The target was a bacterial L-rhamnose mutarotase.

Target sequence: MLRKAFVMSVFPDSHDEYQRRHNPIWPELAEVLKNHGAHHYSIFLDKQRNLLFGYVEVESEARWEAIAQTDVCQRWWKHMGDVMPSNPDNSPISDALDPVFYLD

Starting nanobody, numbered sequentially along the chain: ELQLVESGGGLVQAGGSLTVSCAASGDISRIYKMGWSRQAPGKERELVAEITRRGRTNYADTVKGRFTISRDNAKNTLYLQMNSLKPEDTAMYYCAAEYYSNGRDLYHWGQGTQVTVSG

Co-folded model of the target and the binder:
Amino acid sequence: MLRKAFVMSVFPDSHDEYQRRHNPIWPELAEVLKNHGAHHYSIFLDKQRNLLFGYVEVESEARWEAIAQTDVCQRWWKHMGDVMPSNPDNSPISDALDPVFYLD
Amino acid sequence: ELQLVESGGGLVQAGGSLTVSCAASGDISRIYKMGWSRQAPGKERELVAEITRRGRTNYADTVKGRFTISRDNAKNTLYLQMNSLKPEDTAMYYCAAEYYSNGRDLYHWGQGTQVTVSG
């Protein structure tokens, strides 16, 4: 599996709401993620800097990228728009992180 | 790029009402907070009211109960309804946006709209 990490932002007044919306996420979104080969998906919050660090293991880059085209993901992105900065297509503003260390 | 254009200023008698507007366009999905500040001649710019993306508001004590900030998300427009106006409310009113980036705290200002309260 491929390991992916990325950083996003959350608005300063929306930390608790972001966490609430992910505990749990929509059941249909969880199914889309699993059916597209996403595993061990976690998101960590840096409260001081308003940053979200995501980590996920994916079976296929192409299947991971296909999640964006699903109706469920697009509805989720719109739903999250009032708690985090986003692109014009509603996707979260996100930067990929480079791997620098791994220990099996 | 973010653009902010104010309108609705003018001359009004003391005790009257006026609404000023700020139209936002461009990179609006990065805006965390919008607000109004004002500056009278020879004075420092002061915060009047602000509203966050989720609708939380904050008002200066000098305008509480008289001014109401609101936003129309469909039109990307910020409003300030000013009631019970006093001569001391005379100022240039500026729209501002806190523009969120990975380094935080970019601010954009509009050009301002003049509000003059006579009486």

All structures and binding effects described here were predicted by computation, and none is an experimental result.

Trial 1 introduced Asp105Phe in the binder's CDR3, a mutation predicted to stabilize the complex. The aspartate had made no lasting contact with the target, whereas the phenyl ring lay against target Phe11 and Pro12. Aromatic and proline rings make good partners for another ring, so the gain probably came from covering this nonpolar patch. Elsewhere, binder Tyr100 gained a hydrogen bond to target Ser9 and contact with target Ile93, and binder Arg54 reached target Ser14. The variant became the incumbent, the best design so far.

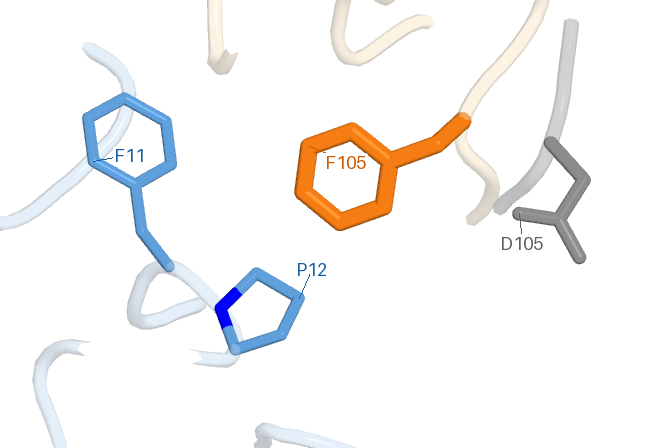
Asp105Phe is shown with the old side chain in gray, the new one in orange, and target Phe11 and Pro12 in blue. In every panel, a dashed line is a polar contact in that particular model; only those that persist from model to model count as bonds in the text.

In trial 2, Ser29Asn in CDR1 was expected to help greatly. Both residues formed a backbone-to-backbone hydrogen bond with target Ser86. The serine side chain had also bonded to the backbone of Ser86, while asparagine rested against that residue and bonded to the backbone of target Asn87. Its longer side chain, ending in an amide, seemed better suited to reach the peptide groups of this target loop. Asn29 was carried forward.

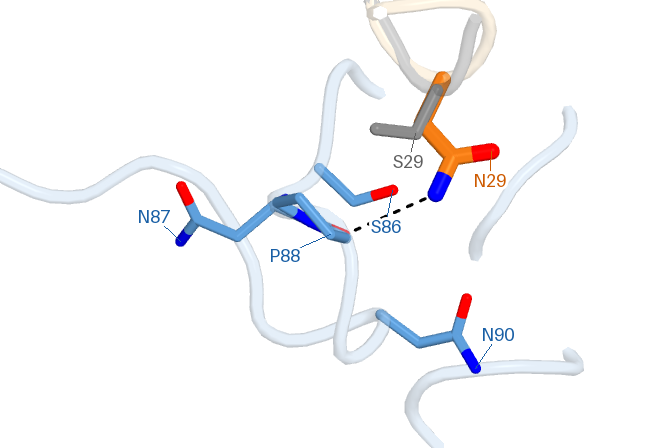
Ser29Asn is shown beside target Ser86, Asn87, Pro88 and Asn90.

Trial 3 combined Tyr32Trp in CDR1 with Arg54Tyr in CDR2, and the pair was predicted to destabilize the complex. Tryptophan kept the tyrosine's contacts with target Phe11, Pro12 and Asp13 and added a hydrogen bond to Asp13. Binder Tyr54 hydrogen-bonded to target Glu17 and removed a positive charge from near target Arg21, but the arginine's salt bridge and packing with target Asp82 disappeared. That loss may have outweighed the new bonds, although the mutations were not tested separately. Neither was kept.

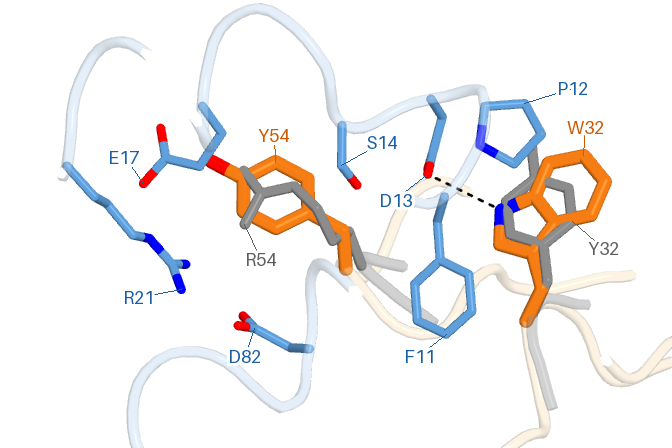
Tyr32Trp and Arg54Tyr appear with target residues including Phe11, Asp13, Glu17, Arg21 and Asp82.

Ile31Met, the CDR1 mutation of trial 4, was expected to hurt badly. Isoleucine and methionine alike only grazed target Phe11. Binder Asn29 gained a hydrogen bond to target Asn90, and binder Thr52 lost its packing against target Asp13, but these shifts hardly explained so large an effect. Isoleucine may have supported the shape of CDR1 in a way that flexible methionine could not. The incumbent stayed.

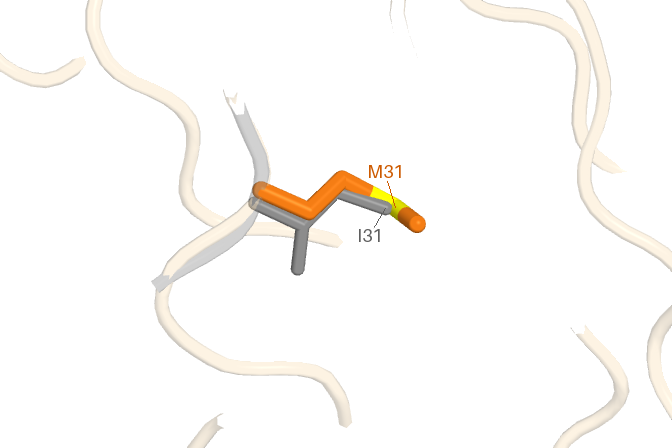
Ile31Met is shown with no target residue near enough to be drawn.

Trial 5 paired Arg56Glu in CDR2 with Phe105Tyr in CDR3, and together they were predicted to stabilize the complex. Tyr105 preserved the ring contacts with target Phe11 and Pro12, and its hydroxyl bonded to target Ser9 and the backbone of Val10, while binder Tyr100 gave up its own bond to Ser9. Binder Arg56 had leaned on target Asp13, which the glutamate scarcely reached. The added hydroxyl offered a plausible explanation, but the credit belonged to the pair. Both mutations entered the incumbent.

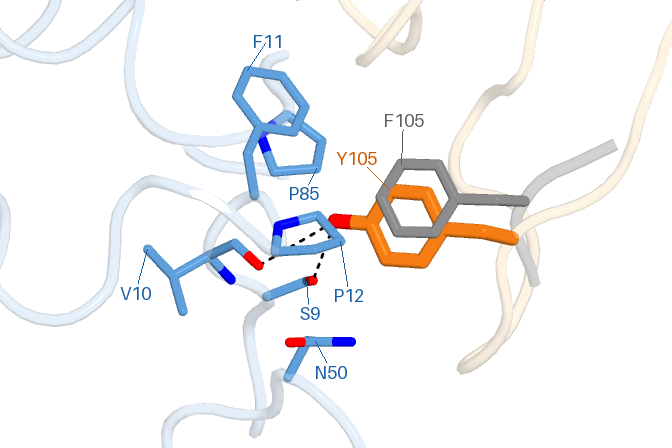
Phe105Tyr is shown among target Ser9, Val10, Phe11, Pro12, Asn50 and Pro85.

Trial 6 returned a CDR1 position to its starting residue with Asn29Ser, which was expected to hurt. Serine maintained the backbone-to-backbone bond with target Ser86 and still lay against that residue, but the hydrogen bond to the backbone of target Asn87 was gone. Read alongside trial 2, this pointed to the Asn87 bond as the likely advantage of asparagine, which was retained.

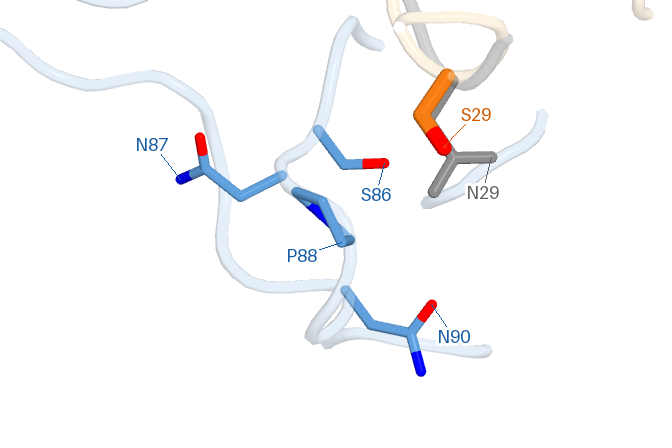
Asn29Ser appears next to target Ser86, Asn87, Pro88 and Asn90.

In trial 7, Arg53Leu in CDR2 was predicted to destabilize the complex severely. Arginine had lain against target Phe11 and Asp82 while hydrogen-bonding to the backbone of target Gly81. Leucine kept only the Phe11 contact. An arginine offers both a hydrocarbon stem and a charged tip that donates hydrogen bonds, and leucine apparently could stand in for only the stem. The mutation was dropped.

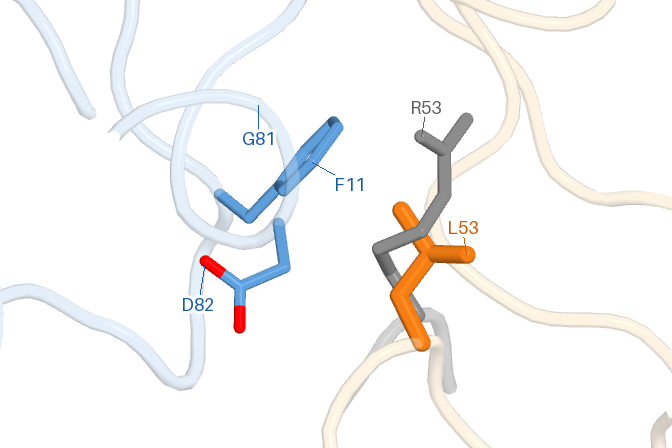
Arg53Leu is shown with target Phe11, Gly81 and Asp82.

Trial 8 changed neighboring CDR1 residues through Asn29His and Arg30Ile, a combination expected to hurt. Histidine held the backbone pairing with target Ser86 and settled against target Asn87 and Pro88, but lacked the asparagine's hydrogen bond to Asn87. Binder Arg30 had packed against target Ile93, whereas the shorter isoleucine merely brushed target Phe11, Pro85, Ser86 and Ile93. Either the missing bond or the looser fit could have been responsible, and the incumbent was unchanged.

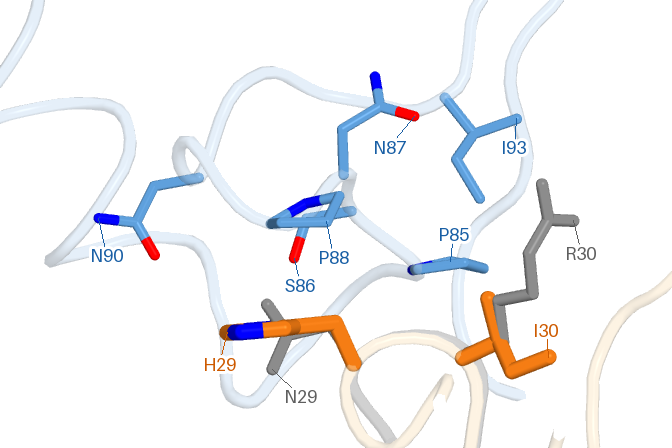
Asn29His and Arg30Ile appear with target Pro85, Ser86, Asn87, Pro88, Asn90 and Ile93.

Asn29Ser in CDR1 and Glu56Arg in CDR2 made up trial 9 and were predicted to destabilize the complex. Serine kept only its backbone pairing with target Ser86, while arginine regained its contact with target Asp13. The setback resembled that of Asn29Ser alone, suggesting that arginine at position 56 did little to compensate. The incumbent kept Asn29 and Glu56.

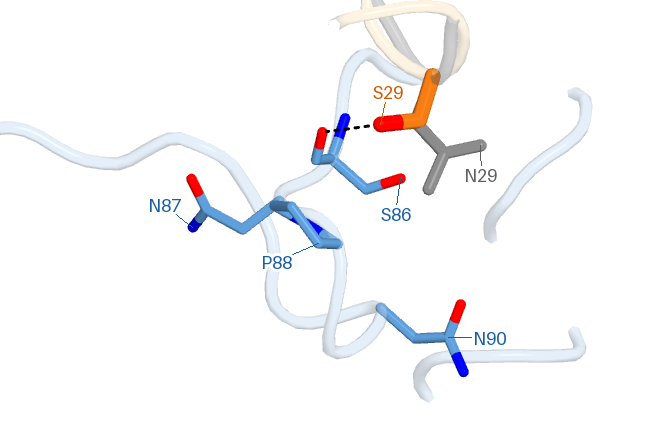
Asn29Ser is drawn alongside target Ser86, Asn87, Pro88 and Asn90.

Trial 10 tested Thr52Arg in CDR2, and the predicted stability of the complex was essentially unchanged. Threonine had touched target Asp13 and hydrogen-bonded to it. Arginine kept the contact and formed a salt bridge instead, and binder Arg54 gained a salt bridge with target Asp82. Such charge pairs can yield little net benefit, perhaps because shedding water and immobilizing a long side chain offset the attraction. Thr52 remained.

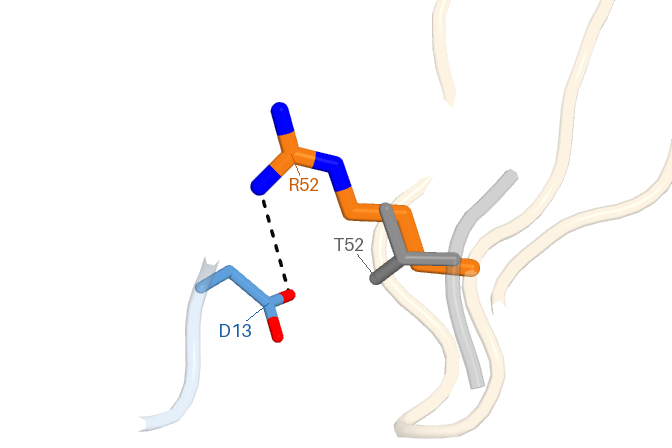
Thr52Arg is shown beside target Asp13.

Trial 11 brought together Arg30Gly in CDR1 and Arg54Asp in CDR2, which were expected to hurt greatly. The variant could not be placed reliably on the target, so its contacts were unknown. In the incumbent, Arg30 had met target Ile93, and Arg54 had lain against target Glu17 and Asp82. Glycine would remove packing and loosen the loop, while aspartate would bring a negative charge toward acidic neighbors. Both explanations remained conjecture, and the pair was discarded.

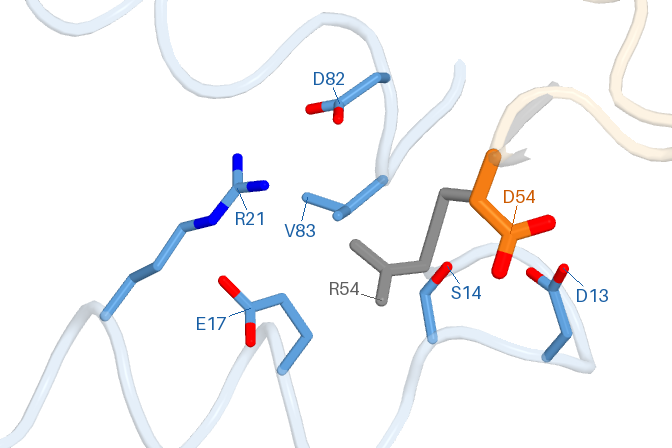
Arg54Asp, laid onto the incumbent's pose, is shown with target Asp13, Ser14, Glu17, Arg21, Asp82 and Val83.

In trial 12, Ile31Leu in CDR1 was predicted to destabilize the complex markedly. Leucine, like isoleucine, made only glancing contact with target Phe11. Binder Asn29 picked up a bond to target Asn90, and binder Tyr105 lost its bond to the backbone of target Val10. Direct contacts again failed to account for the outcome. Since leucine and methionine both lack isoleucine's branch next to the backbone, that shape may have helped position the loop. Ile31 was kept.

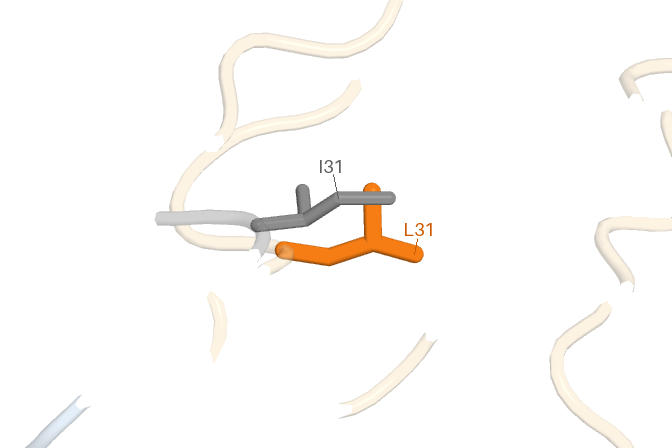
Ile31Leu appears without target residues, as none lies close enough to be drawn.

Trial 13 placed an acid in CDR1 with Tyr32Glu and was expected to hurt substantially. Tyrosine had rested against target Phe11, Pro12 and Asp13. Glutamate still reached Phe11 and Pro12, but its carboxylate sat near that of Asp13, making repulsion a likely cause. Binder Asn29 also lost its packing against target Ser86, and binder Arg53 its bond to target Gly81. The incumbent stood.

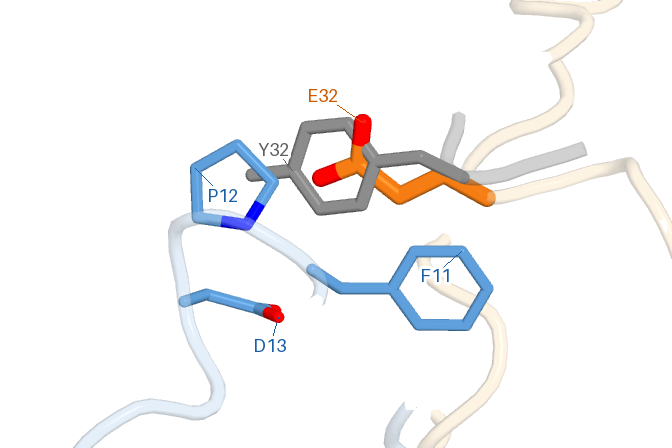
Tyr32Glu is shown with target Phe11, Pro12 and Asp13.

Tyr32Asn, at the same position in trial 14, was expected to neither help nor hurt appreciably. Asparagine stayed against target Phe11, lost target Pro12 and hydrogen-bonded to target Asp13. Meanwhile, binder Thr52 lost its own bond to Asp13, and binder Tyr105 gained contact with target Asn50. An aromatic ring thus seemed dispensable when a neutral polar group engaged the aspartate. With no clear gain, Tyr32 stayed.

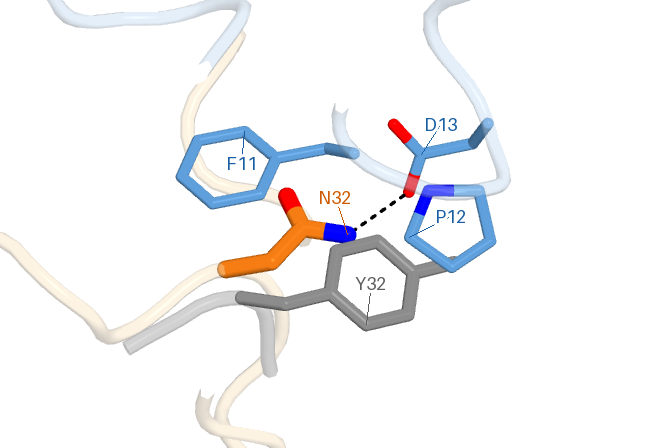
Tyr32Asn appears beside target Phe11, Pro12 and Asp13.

Trial 15 made the CDR1 mutation Tyr32Val, which was predicted to destabilize the complex. Valine preserved the nonpolar contacts with target Phe11 and Pro12 but did not reach target Asp13, and binder Thr52 lost both its bond and its packing there. The comparison with asparagine suggested that leaving Asp13 without these partners cost more than giving up Pro12. Valine was not adopted.

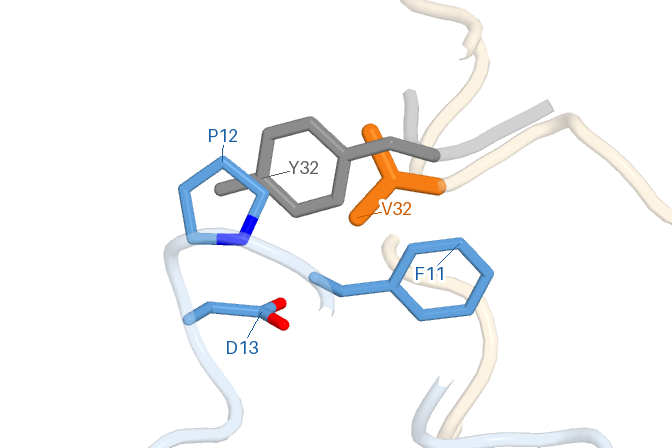
Tyr32Val is drawn with target Phe11, Pro12 and Asp13.

In trial 16, Arg53Ile in CDR2 was expected to hurt. Isoleucine retained the arginine's contacts with target Phe11 and Asp82, but its side chain could not hydrogen-bond to the backbone of target Gly81. The penalty was smaller than for leucine, which had also lost Asp82, so both the packing and the bond probably contributed. Arg53 remained in the incumbent.

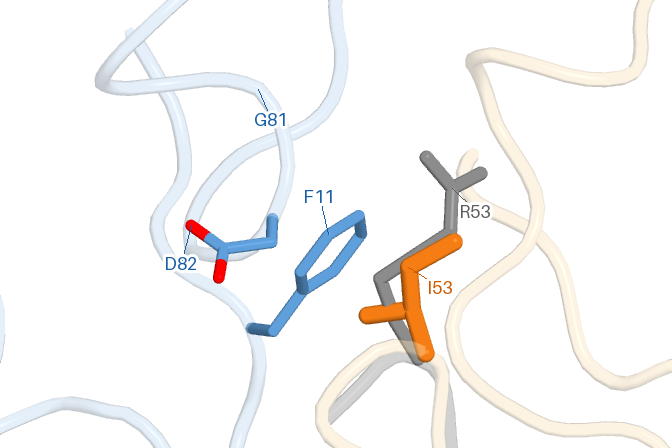
Arg53Ile is shown near target Phe11, Gly81 and Asp82.

Trial 17 introduced Tyr100Pro in CDR3 and was predicted to destabilize the complex greatly. Tyrosine had spanned target Ser9, Pro85 and Ile93, of which proline reached only Pro85. Binder Tyr105 also lost its hydrogen bonds to target Ser9 and Val10. Besides removing a broad ring, proline restricts the backbone, and it may have bent CDR3 enough to disturb that other tyrosine. The mutation was rejected.

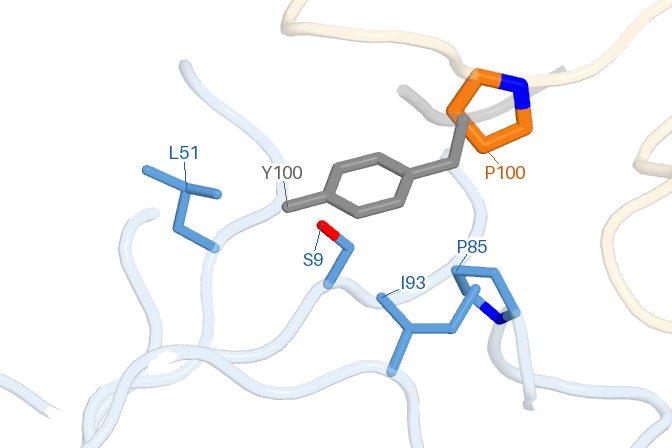
Tyr100Pro appears with target Ser9, Leu51, Pro85 and Ile93.

The best design overall was the incumbent established in trial 5. It differed from the start by Ser29Asn, Arg56Glu and Asp105Tyr, and was predicted to form a far more stable complex, with a confidently modelled interface.

Final sequence: ELQLVESGGGLVQAGGSLTVSCAASGDINRIYKMGWSRQAPGKERELVAEITRRGETNYADTVKGRFTISRDNAKNTLYLQMNSLKPEDTAMYYCAAEYYSNGRYLYHWGQGTQVTVSG

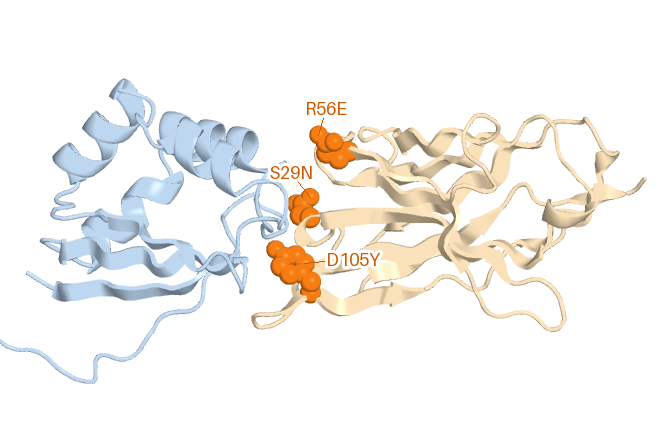
The whole final complex is shown with the target in pale blue, the binder in pale orange, and the side chains that differ from the start as orange spheres.

Taken together, the predictions favored a binder that covered the target's Phe11 and Pro12 patch and hydrogen-bonded to nearby loop backbones. In CDR3, that meant an aromatic ring at position 105, with tyrosine also able to bond to target Ser9 and Val10, and tyrosine at 100 to span target Ser9, Pro85 and Ile93. In CDR1, they favored asparagine at 29 to reach the backbone of target Asn87, isoleucine at 31 despite its minimal contact, and tyrosine or asparagine at 32 to engage both target Phe11 and Asp13. In CDR2, arginine was preferred at 53, where it bonded to target Gly81, while threonine and arginine served about equally at 52. The case for binder Arg30, Arg54 and Glu56 was less certain, since those positions changed only in pairs.

The predictions argued against an acid at binder position 32, and possibly at 54, where the target presented acids of its own. They also disfavored purely aliphatic side chains at 32 and 53, proline at 100, and even the conservative replacement of Ile31 by leucine or methionine.